Interviewer: A loop methionine sits between strands at this site on the eukaryotic small nuclear ribonucleoprotein G. The binder is an antibody Fv, numbered sequentially along each chain.

The target is: MSKAHPPELKKFMDKKLSMKLNGGRHVQGILRGFDPFMNLVIDECVEMATSGQQNNIGMVVIRGSSIIMLEALQRV

The starting design is: VH: EVQLVQSGAEVKKPGSSVKVSCKASGYTSTFSFMHWVRQAPGQGLEWIGEILLLNDKTKYNQKFKDRATLTVDKSTSTAYMELSSLRSEDTAVYYCARRDVAITGRAMGVWGQGTLVTVSS VL: DIQMTQSPSSVSASVGDRVTITCKASQSISNNLAWYQQKPGKSPKLLIYKGGNLASGVPSRFSDSGSGTDFTLTISSLQPEDFATYFCQQYARGPLTFGGGTKVEIK

Co-folded model of the target and the binder:
């Protein structure tokens, strides 16, 4: 169990999230599923490139071990 | 290697329902979607919807939202697509296709052989 | 919804020809595009996904290029088994959508 908001993952289903990842990467996307290890299925994922460009990278799995911070962009 | 085997061809009357099965063999990841796609004779491909194996959550093409139902029986590794209130324009080959999202976010890499559904009076 | 416009609708070609098929998305899909091959009476087969990744068993004569909205599939030297219909597909955003197809047939 990660200490970063694990009870709130159920509340965040189908909500847009902002995630800070290892290596200074930032992504946003819609939570479609998760497992007990905080591995996330993220839909319509957008990566905030260091160039300022936003890339729609589609659907991805974000590994729980890569997540530094997670917050909802929509009210839950 | 995953293989998808679909149920056989069906002939249906207008107004009835059809339930097509899609059995997966081989190891499968829960970070996978089963997609359903149809192809009317001589036409292109039309996405019906998807179901995530992790949590059984579904998403539908709005065209089919009120008539299509996607389910999975994990004990038999079988996905189902049910389409109700059939019309003649629903005559098509119906495909299941699997998308593994783990790591790289692949497209529909494995397809069933297709199931012809013919709707005629 | 993202519309996928594929051209040409058909092409006649000879064995050994270089064949190029184009696909245009109505809005940016980054590199979330796939190419499928379909032979008569058969299900589609994935050729390429996510910007140049060849699916298992797909020959190196198949390649793609593009990002954003404009994409191409290239068959560098057409072989007899390559006569088929080809579809592009975006998977950046639901609903997932396909191009109308390009039939590659013997000249």
């Amino acid at each position: 169990m990660s200490k970063a908001h694990p009870p709130e993952l159920k509340k965040f289903m189908d909500k847009k999230l902002s995630m800070k990842l290892n290596g200074g990467r930032h992504v946003q996307g819609i939570l479609r599923g998760f497992d007990p290890f905080m591995n996330l299925v993220i839909d319509e994922c957008v990566e905030m490139a260091t160039s300022g460009q936003q890339n729609n990278i589609g659907m991805v799995v974000i590994r729980g071990s890569s997540i530094i911070m997670l917050e909802a962009l929509q009210r839950v | 290697e995953v293989q998808l085997v679909q149920s056989g061809a069906e002939v249906k009357k207008p107004g009835s329902s059809v339930k097509v099965s899609c059995k997966a063999s081989g190891y499968t990841s829960t970070f996978s979607f089963m997609h359903w796609v149809r192809q009317a004779p001589g036409q292109g491909l039309e996405w019906i919807g998807e179901i995530l194996l992790l949590n059984d959550k579904t998403k539908y093409n709005q065209k089919f939202k009120d008539r299509a139902t996607l389910t999975v029986d994990k004990s038999t590794s079988t996905a189902y697509m049910e389409l109700s209130s059939l019309r003649s324009e629903d005559t098509a080959v119906y495909y299941c296709a699997r998308r593994d999202v783990a790591i790289t976010g692949r497209a529909m890499g494995v397809w069933g052989q297709g199931t012809l559904v013919t709707v005629s009076s | 919804d993202i519309q996928m416009t594929q051209s040409p609708s058909s092409v006649s070609a000879s064995v050994g020809d270089r064949v190029t098929i184009t696909c245009k998305a109505s809005q940016s899909i980054s590199n979330n595009l796939a190419w499928y091959q379909q032979k008569p009476g058969k299900s589609p087969k994935l050729l390429i996904y996510k910007g140049g990744n060849l699916a298992s068993g797909v020959p190196s004569r198949f390649s793609d290029s593009g990002s954003g909205t404009d994409f191409t599939l290239t068959i560098s030297s057409l072989q007899p088994e390559d006569f088929a219909t080809y579809f592009c597909q975006q998977y950046a955003r639901g609903p997932l959508t396909f191009g109308g197809g390009t039939k590659v047939e013997i000249k």

How do they meet?

Designer: That methionine, target M59, lies against VH F33 and VH V101. Target V41, V60 and V61 add hydrophobic surface, while target R32, D43 and E44 bring charge. Every structure here is computed, and every gain, loss or neutral effect is an estimate rather than a measurement. Each variant is compared with the template, the best design so far.

Interviewer: Does VL R93A improve binding to the target?

Designer: No, it makes predicted binding worse. VL R93 rests against target E44, and with alanine the model cannot place the binder reliably. A methyl group is probably too short to keep that contact. The template stays.

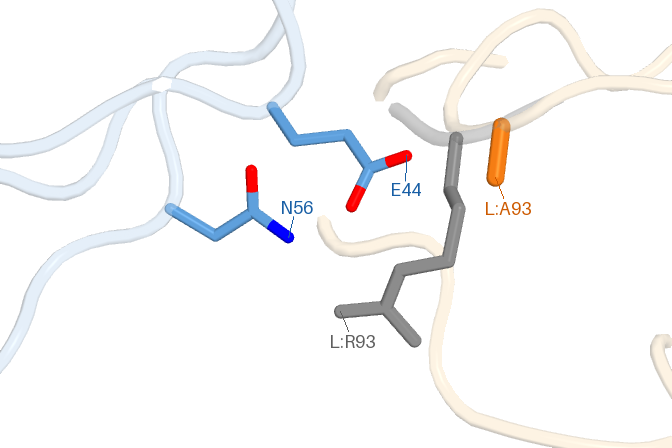
VL R93A is shown near target E44 and N56, with the old side chain gray, the new one orange and target residues blue. The close-ups each come from a single predicted structure, whose polar contacts are dashed; the discussion ignores those that don't recur across predictions.

Interviewer: Help me understand the effect of VH V101D + VL R93Y on recognition.

Designer: Predicted recognition suffers badly, and no dependable pose emerges. In the template, VH V101 nestles against target M59, V60 and V61, where burying an aspartate would plausibly be costly. The tyrosine also replaces the partner of target E44, so the blame cannot be divided. Neither swap is kept.

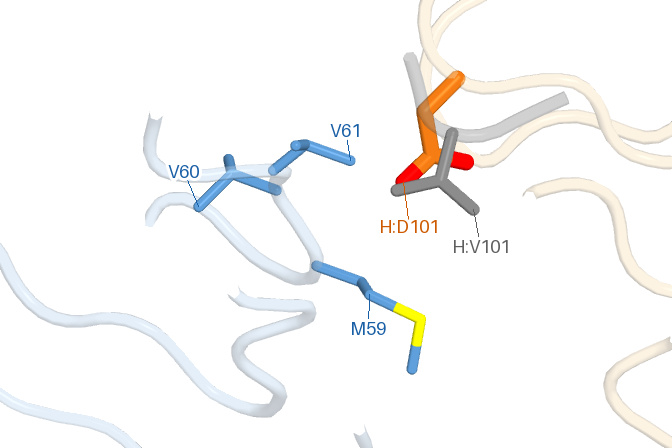
VH V101D is shown with target M59, V60 and V61, the variant laid onto the template's pose.

Interviewer: Can you tell me whether VH V101I + VH A102R improves or worsens binding?

Designer: It greatly improves predicted binding, and this CDR-H3 pair enters the template. The isoleucine keeps target M59 and V61 and trades V60 for V41. The arginine finds no steady partner, where alanine only grazed target V61. Elsewhere, VH F31 reaches target D35, while target R32 gains packing from VH F33 and a salt bridge from VH E50. Fuller hydrophobic packing may explain the gain, but neither swap is isolated.

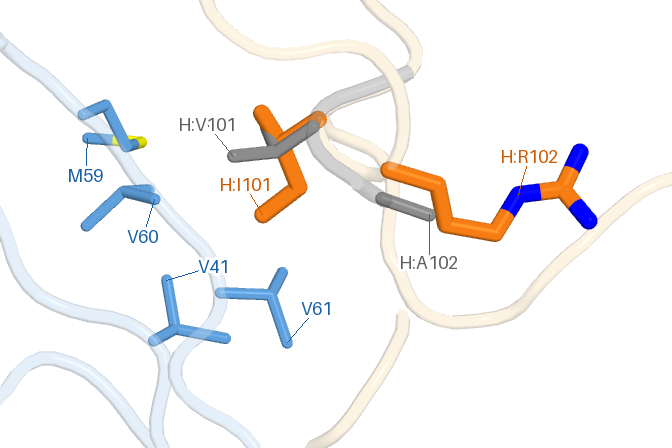
VH V101I + VH A102R is shown with target V41, M59, V60 and V61.

Interviewer: Would you expect VH K57P to help the binder engage the target?

Designer: No, it is expected to hinder engagement, so lysine stays. Either residue touches target M13, but neighbouring CDR-H2 contacts change. VH N55 loses its hydrogen bond to the backbone of target R32, and VH L54 exchanges target G33 for D35, which VH F31 releases. Proline restricts the backbone and may distort this loop.

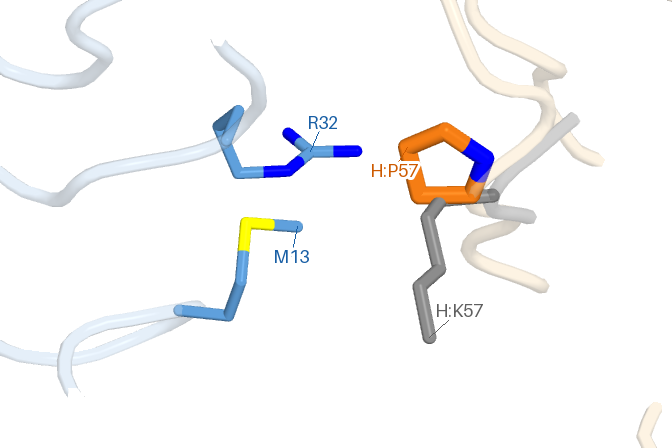
VH K57P is shown with target M13 and R32.

Interviewer: Does the VH F33L + VL R93Q variant lose or gain affinity relative to the template?

Designer: Neither gain nor loss is predicted, so the template stands. Glutamine still lies against target E44, so that contact can form without a positive charge. Leucine keeps target M59 but lets go of R32, which also loses VH E50 and VH K59. VH R99 gains a hydrogen bond to the backbone of target M59. The swaps could each be neutral or could cancel out.

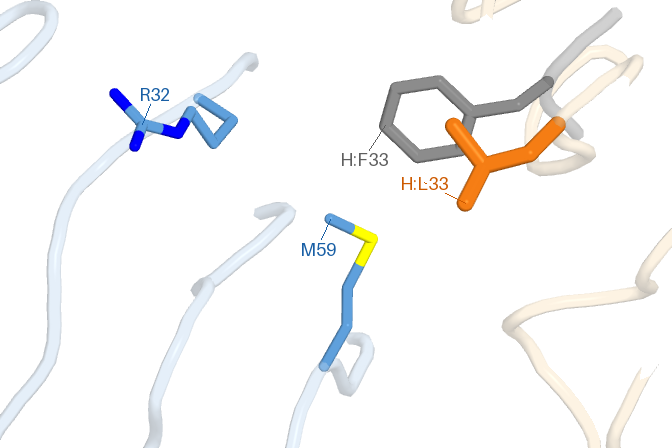
VH F33L is shown with target R32 and M59.

Interviewer: Does VL K50L improve binding?

Designer: No, it makes predicted binding much worse. This CDR-L2 lysine donates a hydrogen bond to the backbone of target I57. Leucine's side chain cannot, and it finds no steady contact. The VH contacts also rearrange, with gains in CDR-H3 and losses at target R32 and D35. The missing hydrogen bond is a likely cause, and lysine stays.

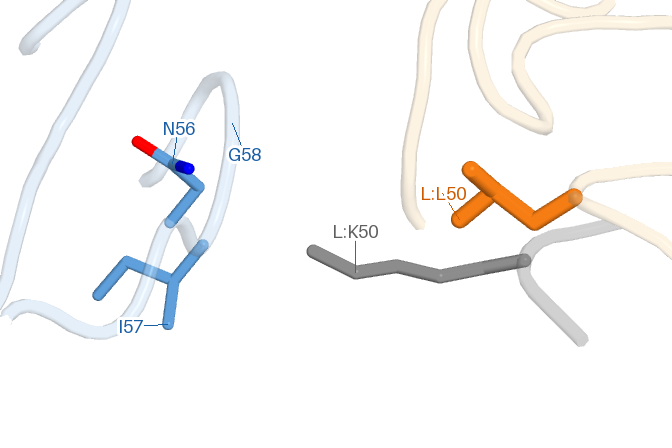
VL K50L is shown with target N56, I57 and G58.

Interviewer: What effect does VL N32G have on how well the binder recognises the target?

Designer: Modelled recognition suffers sharply, so asparagine stays. From CDR-L1 it hydrogen-bonds to target N56, whereas glycine has no side chain to offer and may also loosen the loop. Further away, VH F33, VH E50 and VH K59 lose contacts with target R32, though these need not be the cause.

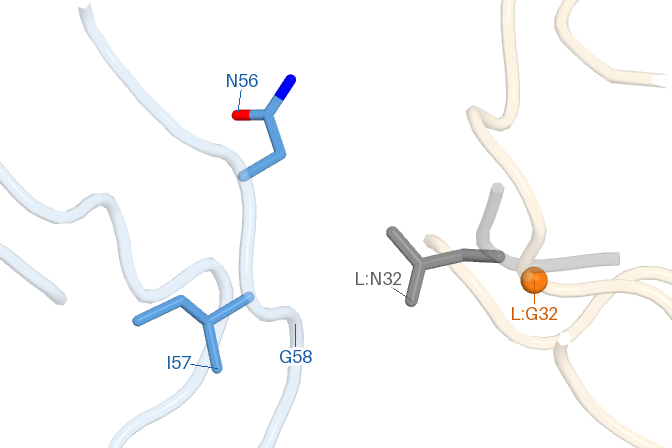
VL N32G is shown with target N56, I57 and G58.

Interviewer: Does VH L52F improve or worsen binding?

Designer: It worsens predicted binding severely. The CDR-H2 leucine sits against target V41, and phenylalanine keeps that contact while adding target R32. However, VH F33 and VH E50 lose that arginine, and VH F31 loses target N39. The ring may crowd its neighbours, and a new salt bridge from VH K57 to target D14 does not compensate. Leucine stays.

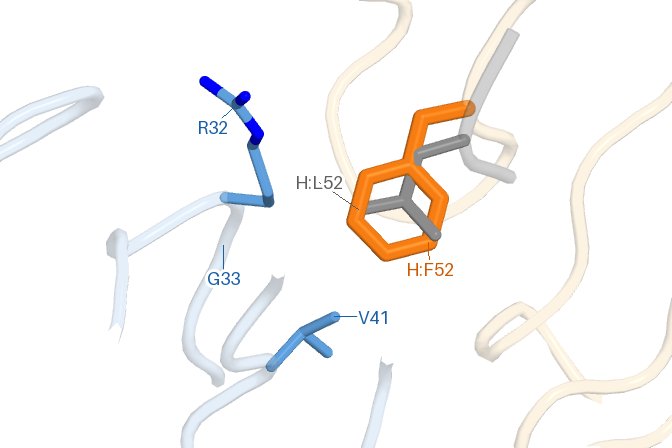
VH L52F is shown with target R32, G33 and V41.

Interviewer: Would you expect VH R99S to help engagement?

Designer: Yes, it is predicted to help, and it joins the template. The arginine only brushes target M59 and serine has no steady contact, so the benefit looks indirect. Along CDR-H3, VH I101 adds target V60, VH R102 meets target V61, and VH R106 forms a salt bridge with target D43. A smaller residue may let the loop settle. VH F33, VH E50 and VH K59 again lose contacts with target R32, which suggests those are dispensable.

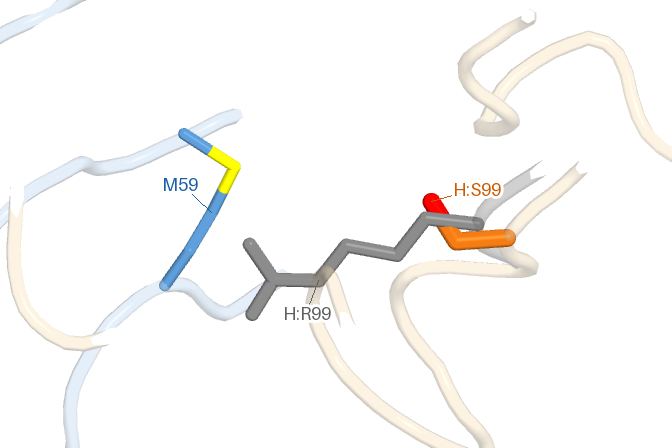
VH R99S is shown with target M59.

Interviewer: Tell me whether the VH I101T variant loses or gains affinity relative to the template.

Designer: It loses predicted affinity, so isoleucine stays. Threonine still touches target M59, V60 and V61, while target V41 passes to VH F33. Both side chains are branched, but threonine is smaller and carries a hydroxyl, which probably suits this hydrophobic patch less well.

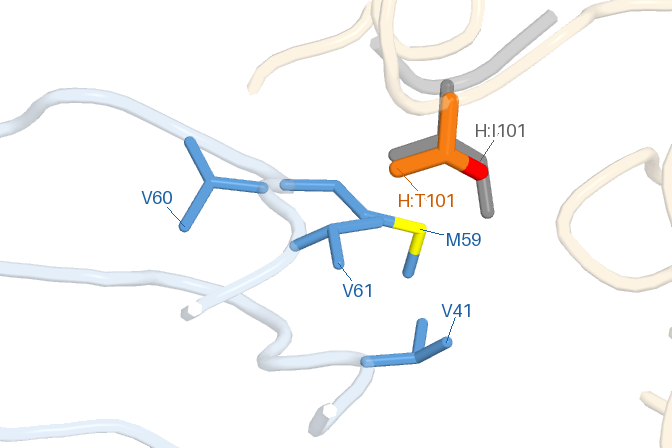
VH I101T is shown with target V41, M59, V60 and V61.

Interviewer: Does VH K59D improve binding to the target?

Designer: No, the prediction is roughly neutral, and the template is unchanged. This CDR-H2 lysine puts a positive charge close to target R32. Aspartate removes that repulsion without forming a steady contact, and VH K57 gains a salt bridge with target D14. The contacts do not explain why no benefit follows.

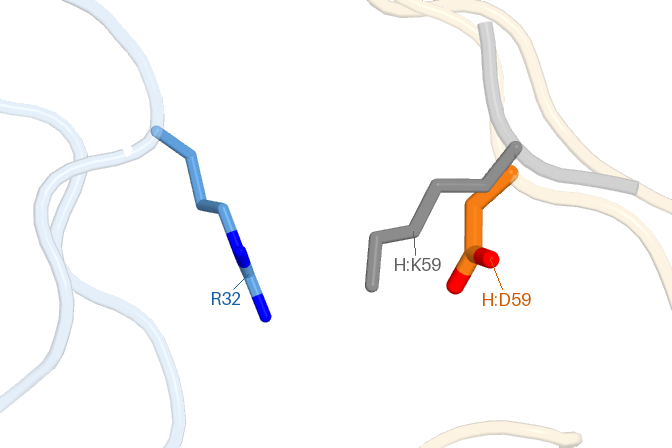
VH K59D is shown with target R32.

Interviewer: How does VH I101W affect recognition of the target?

Designer: Predicted recognition suffers greatly. Isoleucine fits against target V41, M59, V60 and V61, whereas the tryptophan variant has no trustworthy pose. The indole is presumably too bulky, suggesting that shape matters here as well as hydrophobicity. Isoleucine stays.

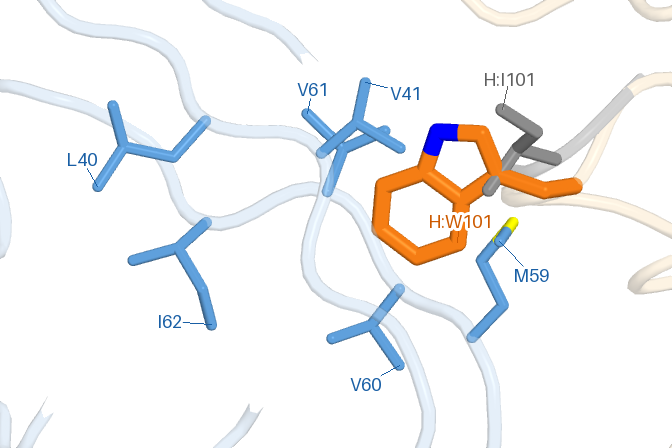
VH I101W is shown with target V41, M59, V60 and V61, the variant laid onto the template's pose.

Interviewer: Can you tell me whether VH F33L alone improves or worsens binding?

Designer: It improves predicted binding and is carried forward. Leucine keeps this CDR-H1 position against target M59. VH L52 and VH K59 now press against target R32, while VH I101 gives up target V41. The smaller side chain may leave CDR-H2 room to approach. The earlier neutral variant also had VL R93Q and lacked VH R99S, and either difference could account for the contrast.

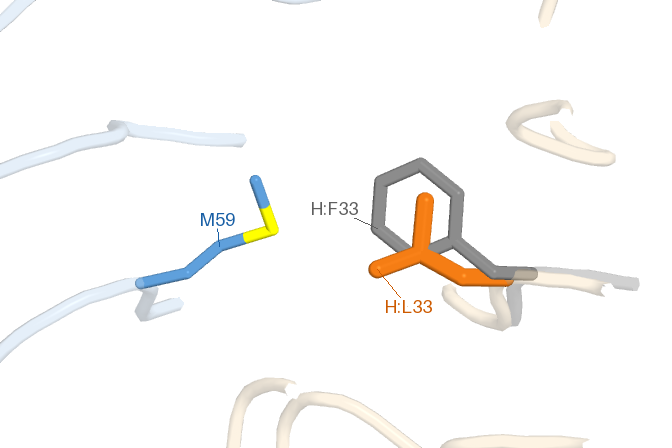
VH F33L is shown with target M59.

Interviewer: Would you expect VH R102K to help the binder engage?

Designer: No, modelled engagement seems unaffected, so arginine stays. Both residues lean on target V61, and the other contacts hold. Valine has no charge to pair with, so the contact probably uses the hydrocarbon stem that both side chains provide.

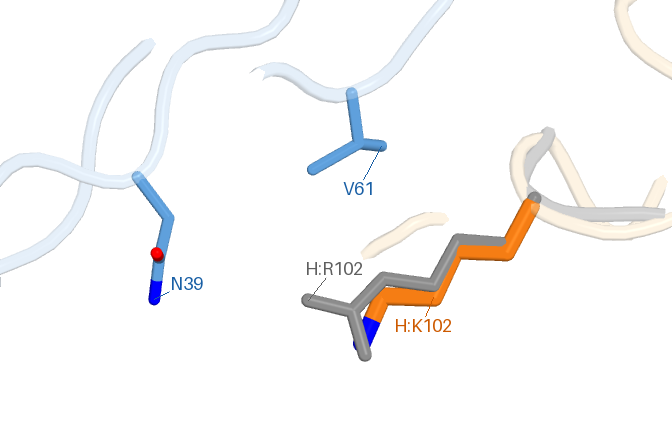
VH R102K is shown with target N39 and V61.

Interviewer: Does the VH L54M + VH I101Y variant lose or gain affinity?

Designer: It loses a great deal of predicted affinity, and neither swap is kept. Methionine retains target G33 and F34 and adds V41. Tyrosine retains target M59 and V61 but trades V60 for V41. As both converge on that valine, VH F31 and VH L52 lose it, and VL S30 loses its packing against target N56. Crowding is plausible, as with tryptophan, but neither swap can be blamed alone.

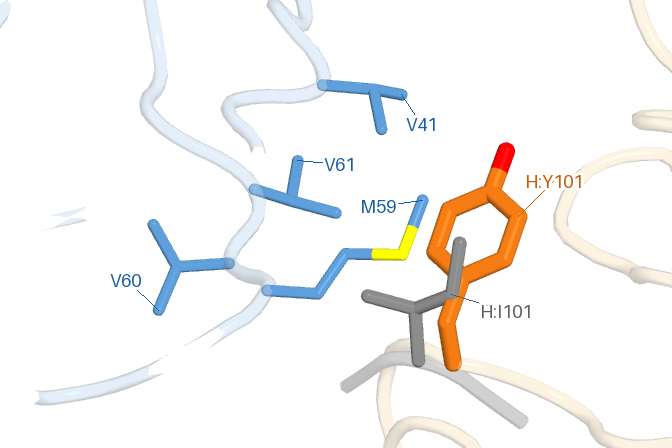
VH I101Y is shown with target V41, M59, V60 and V61.

Interviewer: Does VH R106K improve binding?

Designer: No, the computed effect is roughly neutral, so arginine stays. Lysine preserves both the salt bridge with target D43 and the packing against target M59, which may be what counts here. It also sits near the like charge of target R32, and VH E50 nears target D43, with no evident net cost.

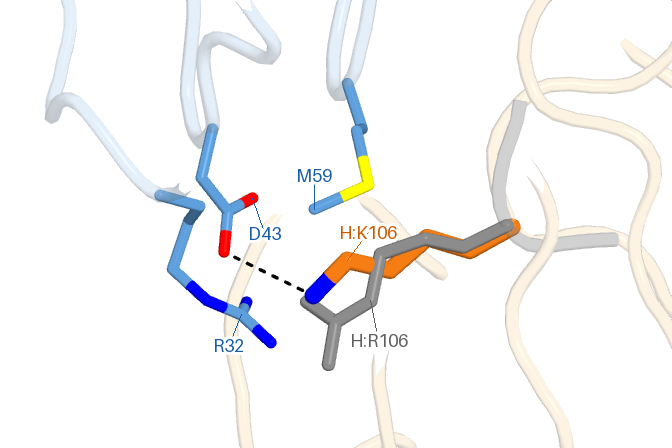
VH R106K is shown with target R32, D43 and M59.

Interviewer: Which design is best overall?

Designer: The one carrying VH F33L + VH R99S + VH V101I + VH A102R, with VL unchanged. It is predicted to bind far better than the start, and its interface is modelled with confidence.

Its sequence is: VH: EVQLVQSGAEVKKPGSSVKVSCKASGYTSTFSLMHWVRQAPGQGLEWIGEILLLNDKTKYNQKFKDRATLTVDKSTSTAYMELSSLRSEDTAVYYCARSDIRITGRAMGVWGQGTLVTVSS VL: DIQMTQSPSSVSASVGDRVTITCKASQSISNNLAWYQQKPGKSPKLLIYKGGNLASGVPSRFSDSGSGTDFTLTISSLQPEDFATYFCQQYARGPLTFGGGTKVEIK

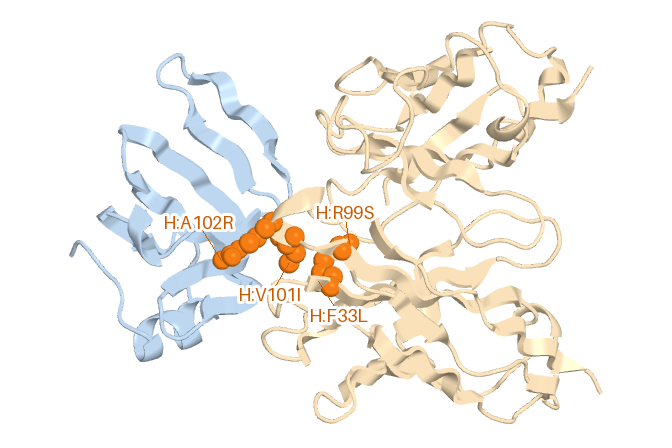
The whole final complex is shown with the target pale blue, the binder pale orange and the side chains that differ from the start as orange spheres.

Interviewer: What does this target want from a binder?

Designer: The predictions favor medium-sized aliphatic side chains on its hydrophobic patch: isoleucine at VH 101 against target M59, V60 and V61, leucine at VH 33 against target M59, and leucine at VH 52 against target V41. They also favor a small residue, serine, at VH 99.

Around that core, they favor hydrogen bonds from VL K50 to the backbone of target I57 and from VL N32 to target N56, with a long polar side chain at VL 93 beside target E44. Arginine and lysine serve about equally at VH 102 and VH 106, and VH 59 tolerates either charge.

They argue against removing those VL contacts, putting proline at VH 57 or phenylalanine at VH 52, and making VH 101 polar or aromatic.